Interviewer: How does a small protein grip the face of a beta sheet, where hydrophobic side chains lie among polar groups that are costly to strip of water? That is the problem posed by this target, a bacterial iron-only hydrogenase system regulator.

The target sequence is: MNCYQIMAVRIADRGKSAVEVQRILTEYGCSIMTRLGLHDQSTPGTCSPSGLLVLQLCCDAEISKELEKKLSALEGVKAKLADLSD

The starting minibinder is: GKYYKIGSEFDDDYDYVKDFSEEKGRILAKALAIVYGIKADKIEIKIEEKNNILYVTITLYEGDDIYIFNLKFRKKN

Backbone model:
Amino acid sequence: MNCYQIMAVRIADRGKSAVEVQRILTEYGCSIMTRLGLHDQSTPGTCSPSGLLVLQLCCDAEISKELEKKLSALEGVKAKLADLSD
Amino acid sequence: GKYYKIGSEFDDDYDYVKDFSEEKGRILAKALAIVYGIKADKIEIKIEEKNNILYVTITLYEGDDIYIFNLKFRKKN
């Protein structure tokens, strides 16, 4: 059990991927302690269809790696896991 | 400094936290620093709860630059 894991999820087109991303996040809901959605602001004053999620995870490394793989398998979705434990 | 507002990306669900604490807030701040490429020399966290909403202000300092994240979460089981 490692509660110091963070996953960044970049989504190229939220309108195309939202249903599949949400389904996967629901499947792993017991492992997700924090869900934070952010807008990708590459240009001030514009609303991009892309999105960024930051997840705090509390689970074994096997589960977090499985989540990373499932999210990254979606077209236009890139997930990266970071372990911030000491 | 710069300001970032957050919101739900999917299905109009709001962002959420389970069992949030200052320790988890510092972990979240480090994650934001990594995601945005901010070398945070100093991190400040303010947590305020009002009704069932948690308001978290994370301030990242990088030299003379100040990055302020005003975050809003539903509390969830």
């Amino acid at each position: 059990m490692n509660c110091y894991q963070i996953m960044a999820v970049r989504i190229a087109d939220r309108g195309k991927s939202a249903v599949e991303v949400q389904r996967i996040l629901t499947e792993y809901g017991c492992s997700i302690m924090t869900r934070l959605g952010l807008h990708d602001q590459s240009t001030p004053g514009t609303c991009s269809p892309s999105g960024l999620l930051v997840l705090q995870l509390c689970c074994d490394a096997e589960i977090s790696k499985e989540l990373e793989k499932k999210l990254s398998a979606l077209e236009g979705v890139k997930a990266k896991l970071a372990d911030l434990s000491d | 400094g710069k300001y970032y507002k957050i919101g739900s990306e999917f299905d109009d669900d709001y962002d959420y936290v389970k069992d949030f604490s200052e320790e988890k807030g510092r972990i979240l701040a480090k994650a934001l620093a990594i995601v945005y490429g901010i070398k945070a020399d100093k991190i400040e966290i303010k947590i305020e709860e009002k009704n069932n909403i948690l308001y978290v202000t994370i301030t990242l300092y990088e030299g003379d630059d100040i990055y302020i994240f005003n975050l809003k979460f539903r509390k969830k089981n």

Designer: The starting design lays its second strand alongside a target strand and its first helix across the sheet. All structures here are computed models, and every binding outcome is a prediction drawn from them. Each variant is compared with the incumbent, the best design so far.

Interviewer: What does Phe20Gln do, in the binder loop after the second strand?

Designer: It scores far below the incumbent. Phe20 only grazes the target's Thr34 and Gln56, yet with glutamine the complex cannot be modeled confidently. Such light contacts do not explain the loss, though the ring may support the binder's own fold.

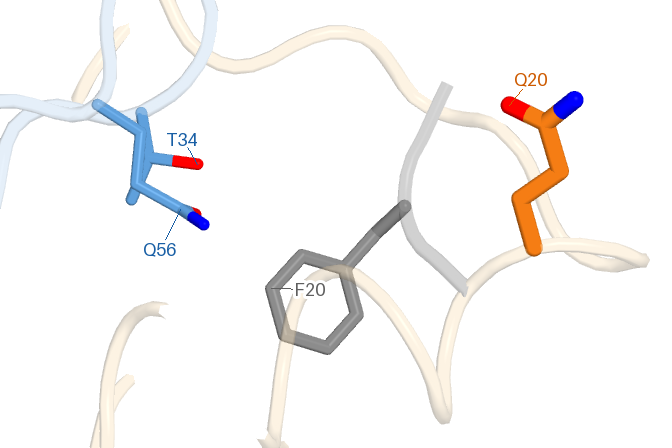
Phe20Gln near target Thr34 and Gln56, with the old side chain gray, the new one orange and target residues blue. Throughout, dashed lines are the polar contacts of just the one model drawn; the description keeps to bonds found in a majority of the models.

Interviewer: And its neighbor in that loop, with Asp19Ala?

Designer: Predicted affinity is much lower. Aspartate just brushes target Met33, and alanine makes no lasting contact. Binder Val17 also loses target Thr34, and binder Lys24 loses its backbone hydrogen bond to target Gln56. Perhaps the aspartate shapes the loop that positions both.

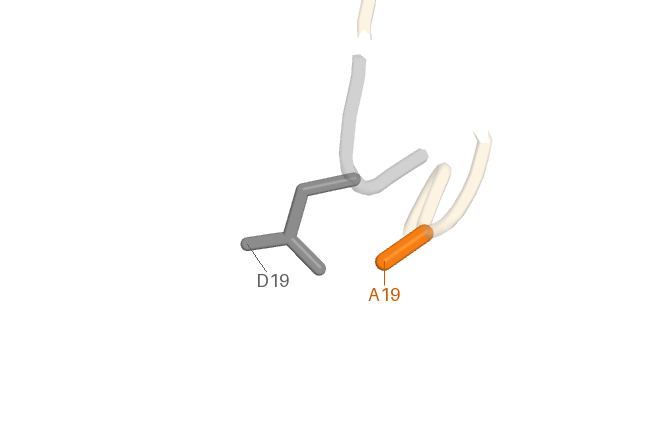
Asp19Ala, with no target residue close enough to be drawn.

Interviewer: How does Leu28Phe fare in the first helix?

Designer: The predicted effect is negative. The ring keeps leucine's contacts with target Leu36 and Gln56 and adds Thr34 and Val54, while binder Tyr14 gains target Arg35. But the Lys24 hydrogen bond goes, and binder Val35 leaves target Leu52. The extra bulk may prop the helix away from its other contacts.

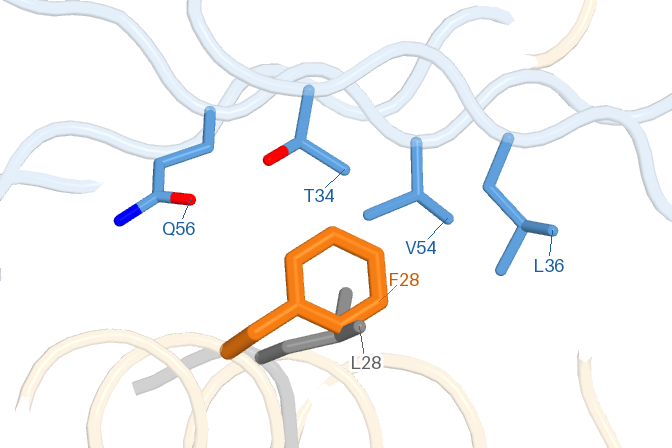
Leu28Phe with target Thr34, Leu36, Val54 and Gln56.

Interviewer: What about Lys24Leu, a turn earlier?

Designer: This variant scores below the incumbent. Leucine rests against target Gln56, but the backbone hydrogen bond to it disappears. Binder Lys18 gains a bond to the backbone of target Ile32, which apparently does not make up for trading a polar contact for a greasy one.

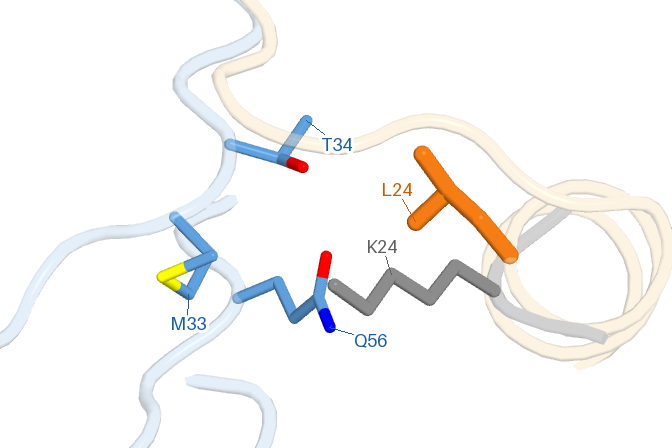
Lys24Leu with target Met33, Thr34 and Gln56.

Interviewer: And Lys18Phe, on the second strand?

Designer: It falls far below the incumbent. Lys18 pairs backbone to backbone with target Met33, lies against that residue, and hydrogen bonds to the backbone of target Gly29. Phenylalanine has no side-chain donor for that last bond, which may be why no reliable binding arrangement emerges.

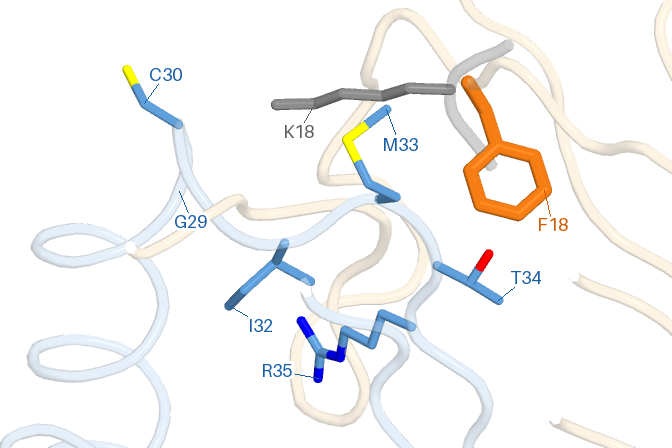
Lys18Phe beside target Gly29, Cys30 and Ile32 through Arg35.

Interviewer: Back in the first helix, what comes of Leu32Phe?

Designer: A strongly negative predicted effect. Leucine sits at the edge of contact with target Leu36, Leu38 and Val54, and with phenylalanine the binder's placement becomes uncertain. The gap there may be too tight for a rigid ring.

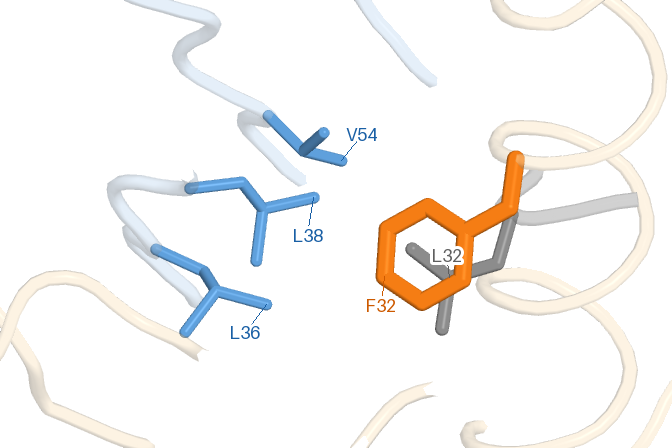
Leu32Phe facing target Leu36, Leu38 and Val54.

Interviewer: How about Phe73Met, on the binder's fifth strand?

Designer: Predicted affinity is lower. Phenylalanine covers target Thr34 and Leu36, whereas methionine holds only Leu36. Binder Lys5 picks up target Gln41, but the Lys24 hydrogen bond is lost. A broad, flat ring seems to suit this patch better than a flexible chain.

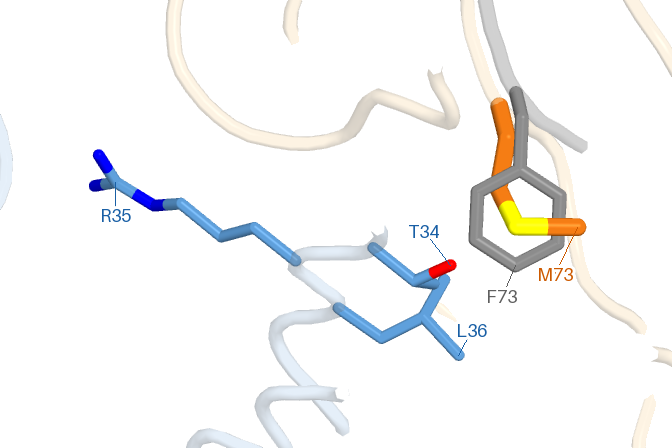
Phe73Met with target Thr34, Arg35 and Leu36.

Interviewer: What happens with Asp15Tyr, just before the second strand?

Designer: The variant scores well below the incumbent. Asp15 nestles against target Arg35 and Leu36 and hydrogen bonds to the backbone of Gly37. Tyrosine yields no trustworthy complex, plausibly because a large neutral ring cannot replace a compact carboxylate beside an arginine.

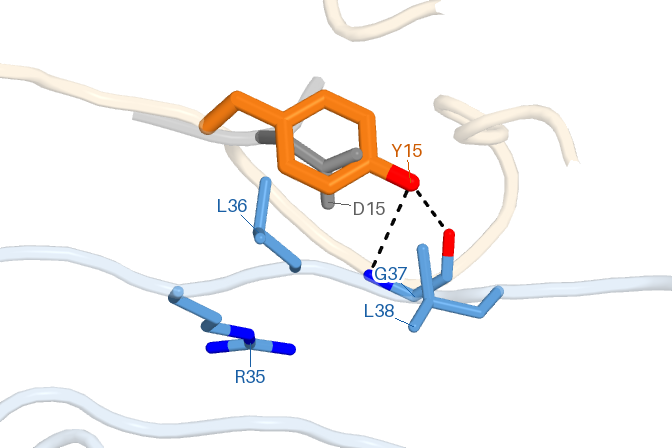
Asp15Tyr beside target Arg35, Leu36, Gly37 and Leu38.

Interviewer: And Phe10Tyr, in the loop after the first strand?

Designer: Predicted affinity is higher, so this becomes the incumbent. The ring moves from target Leu53 to His39, and binder Tyr14 gains side-chain contact and a backbone hydrogen bond with target Arg35. The salt bridge from binder Glu9 to target Arg14 is lost. The added hydroxyl may favor a more polar setting and so reseat the loop.

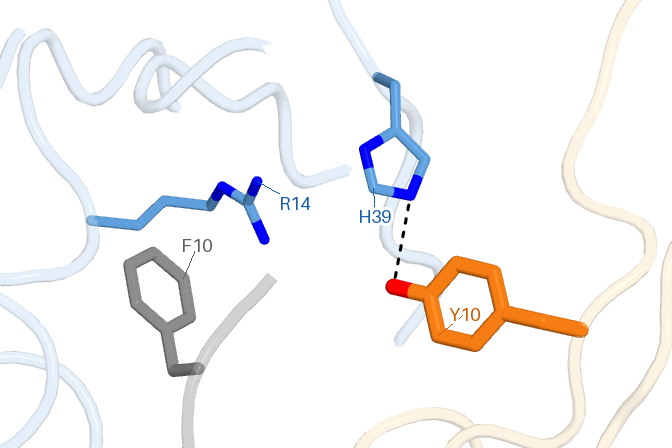
Phe10Tyr with target Arg14 and His39.

Interviewer: With Tyr10 in place, what does Ala31Gly do in the first helix?

Designer: It scores above the incumbent and is kept. Alanine presses on target Ile6, while glycine only skims Ile6 and Leu84, and binder Leu32 now settles against target Val54. Glycine usually destabilizes a helix, but here removing the methyl may let the helix fit the sheet more closely.

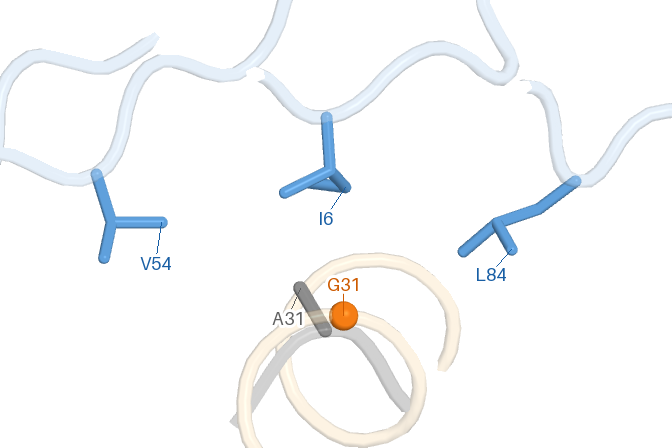
Ala31Gly with target Ile6, Val54 and Leu84.

Interviewer: And Val35Ile, a turn further along?

Designer: The predicted effect is positive, and Ile35 joins Tyr10 and Gly31 in the incumbent. Valine touches target Ala8 and Leu52, while isoleucine keeps Ala8 and exchanges Leu52 for Val54. Binder Ile27 also gains target Ile6. One more carbon seems to improve the fit to this hydrophobic surface.

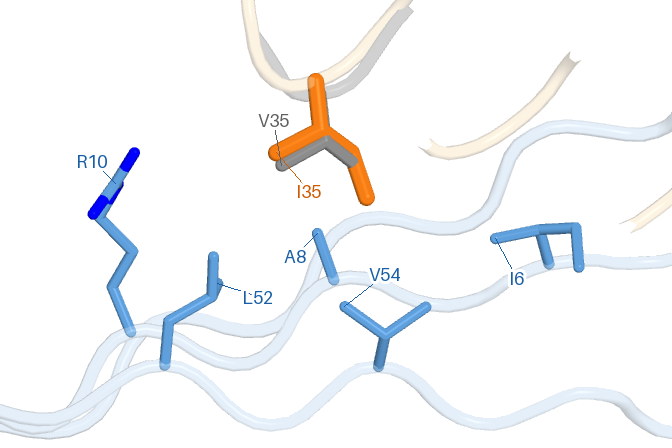
Val35Ile with target Ile6, Ala8, Arg10, Leu52 and Val54.

Interviewer: What does Phe73Gln do on the fifth strand of that design?

Designer: Predicted affinity is far lower. Glutamine touches target Arg35 and Leu36 but gives up Thr34, and the binder shifts. New hydrophobic contacts form elsewhere, but binder Asp15 loses Leu36, its Gly37 hydrogen bond and the salt bridge it makes with Arg35 in the incumbent. As with methionine, the ring's coverage seems to be missed, and a polar amide probably suits Leu36 poorly.

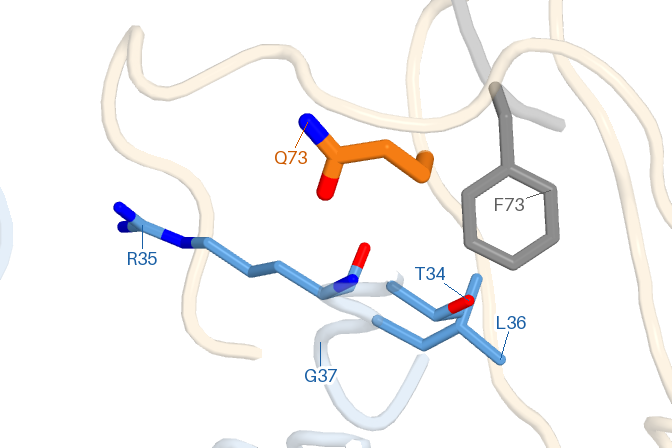
Phe73Gln with target Thr34, Arg35, Leu36 and Gly37.

Interviewer: How does Ser8Lys fare, just after the first strand?

Designer: It scores far below the incumbent. Serine lies lightly along target Leu36 through His39, whereas lysine just reaches target Asp40 and Gln41. The binder moves, its helix gains contacts, and Asp15 again loses its hold on target Arg35, Leu36 and Gly37. A long, charged side chain may not fit where serine does.

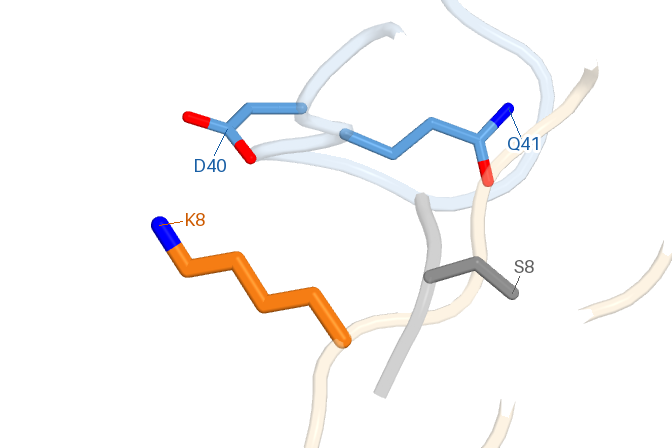
Ser8Lys with target Asp40 and Gln41.

Interviewer: What about Leu32Trp, in the helix that now carries Gly31 and Ile35?

Designer: The predicted effect is strongly negative. Leucine now rests on target Val54, and tryptophan leaves the model without a convincing complex. Together with the phenylalanine variant, this suggests too little room for an aromatic ring.

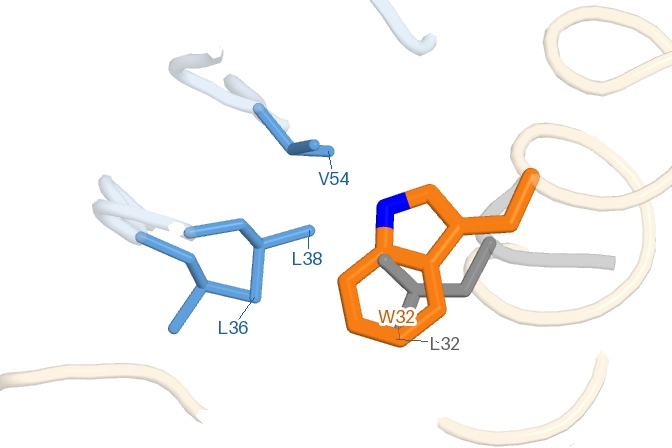
Leu32Trp facing target Leu36, Leu38 and Val54.

Interviewer: And Gly7Glu, on the first strand?

Designer: Predicted affinity is essentially unchanged, so the incumbent stays. Glycine has glancing contacts with target Leu38 and Gln41, and glutamate keeps only the first. Binder Asp15 loses its salt bridge to target Arg35 at no clear cost, so that charge pair alone may not be decisive.

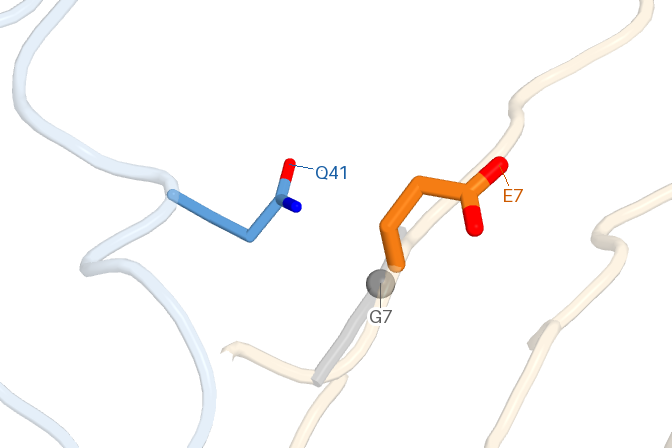
Gly7Glu near target Gln41.

Interviewer: What is the effect of Tyr16Trp, on the second strand?

Designer: Predicted affinity is much lower. Tyr16 lies against target Ile32 and Arg35 and pairs with the Arg35 backbone. With tryptophan, no dependable docking is found. The larger indole may disturb the strand pairing, though that is only an inference.

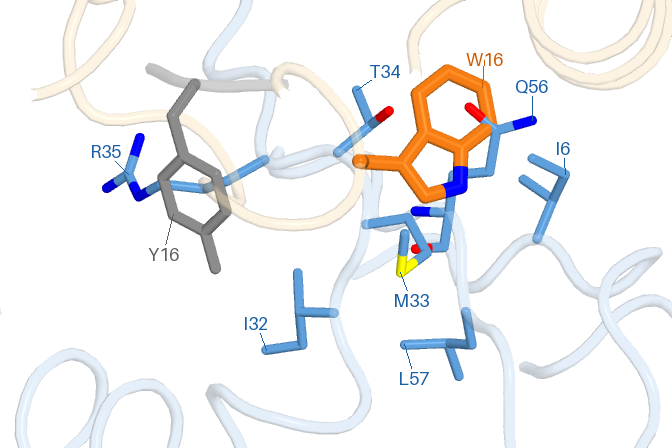
Tyr16Trp with target residues including Ile32, Met33, Thr34 and Arg35.

Interviewer: Which design comes out best overall?

Designer: The one carrying Phe10Tyr + Ala31Gly + Val35Ile. It scores far above the starting design, and its interface is modeled with confidence.

Its sequence is: GKYYKIGSEYDDDYDYVKDFSEEKGRILAKGLAIIYGIKADKIEIKIEEKNNILYVTITLYEGDDIYIFNLKFRKKN

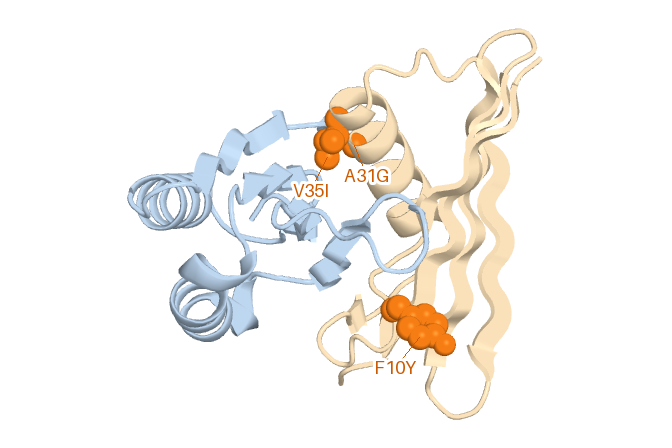
The final complex, with the target pale blue, the binder pale orange and the substituted side chains as orange spheres.

Interviewer: So what does this target want from a binder?

Designer: The predictions favor a strand paired with the target's Met33 and Arg35. On the binder, that means keeping Tyr16 and Lys18, with a compact Asp15 bonded to the backbone of target Gly37. Binder Tyr10 is preferred near target His39, and the ring of binder Phe73 over target Thr34 and Leu36.

Against the target's Ile6, Ala8 and Val54, they favor a closely fitted binder helix, with minimal bulk at Gly31 and aliphatic side chains at Leu32 and Ile35. Binder Lys24 is favored over leucine beside target Gln56.

They disfavor aromatic rings at binder positions 15, 18, 28 and 32, tryptophan at 16, and methionine or glutamine at 73. Binder Ser8, Asp19 and Phe20 are also best kept, since replacing each carries a large predicted cost despite how little it touches the target.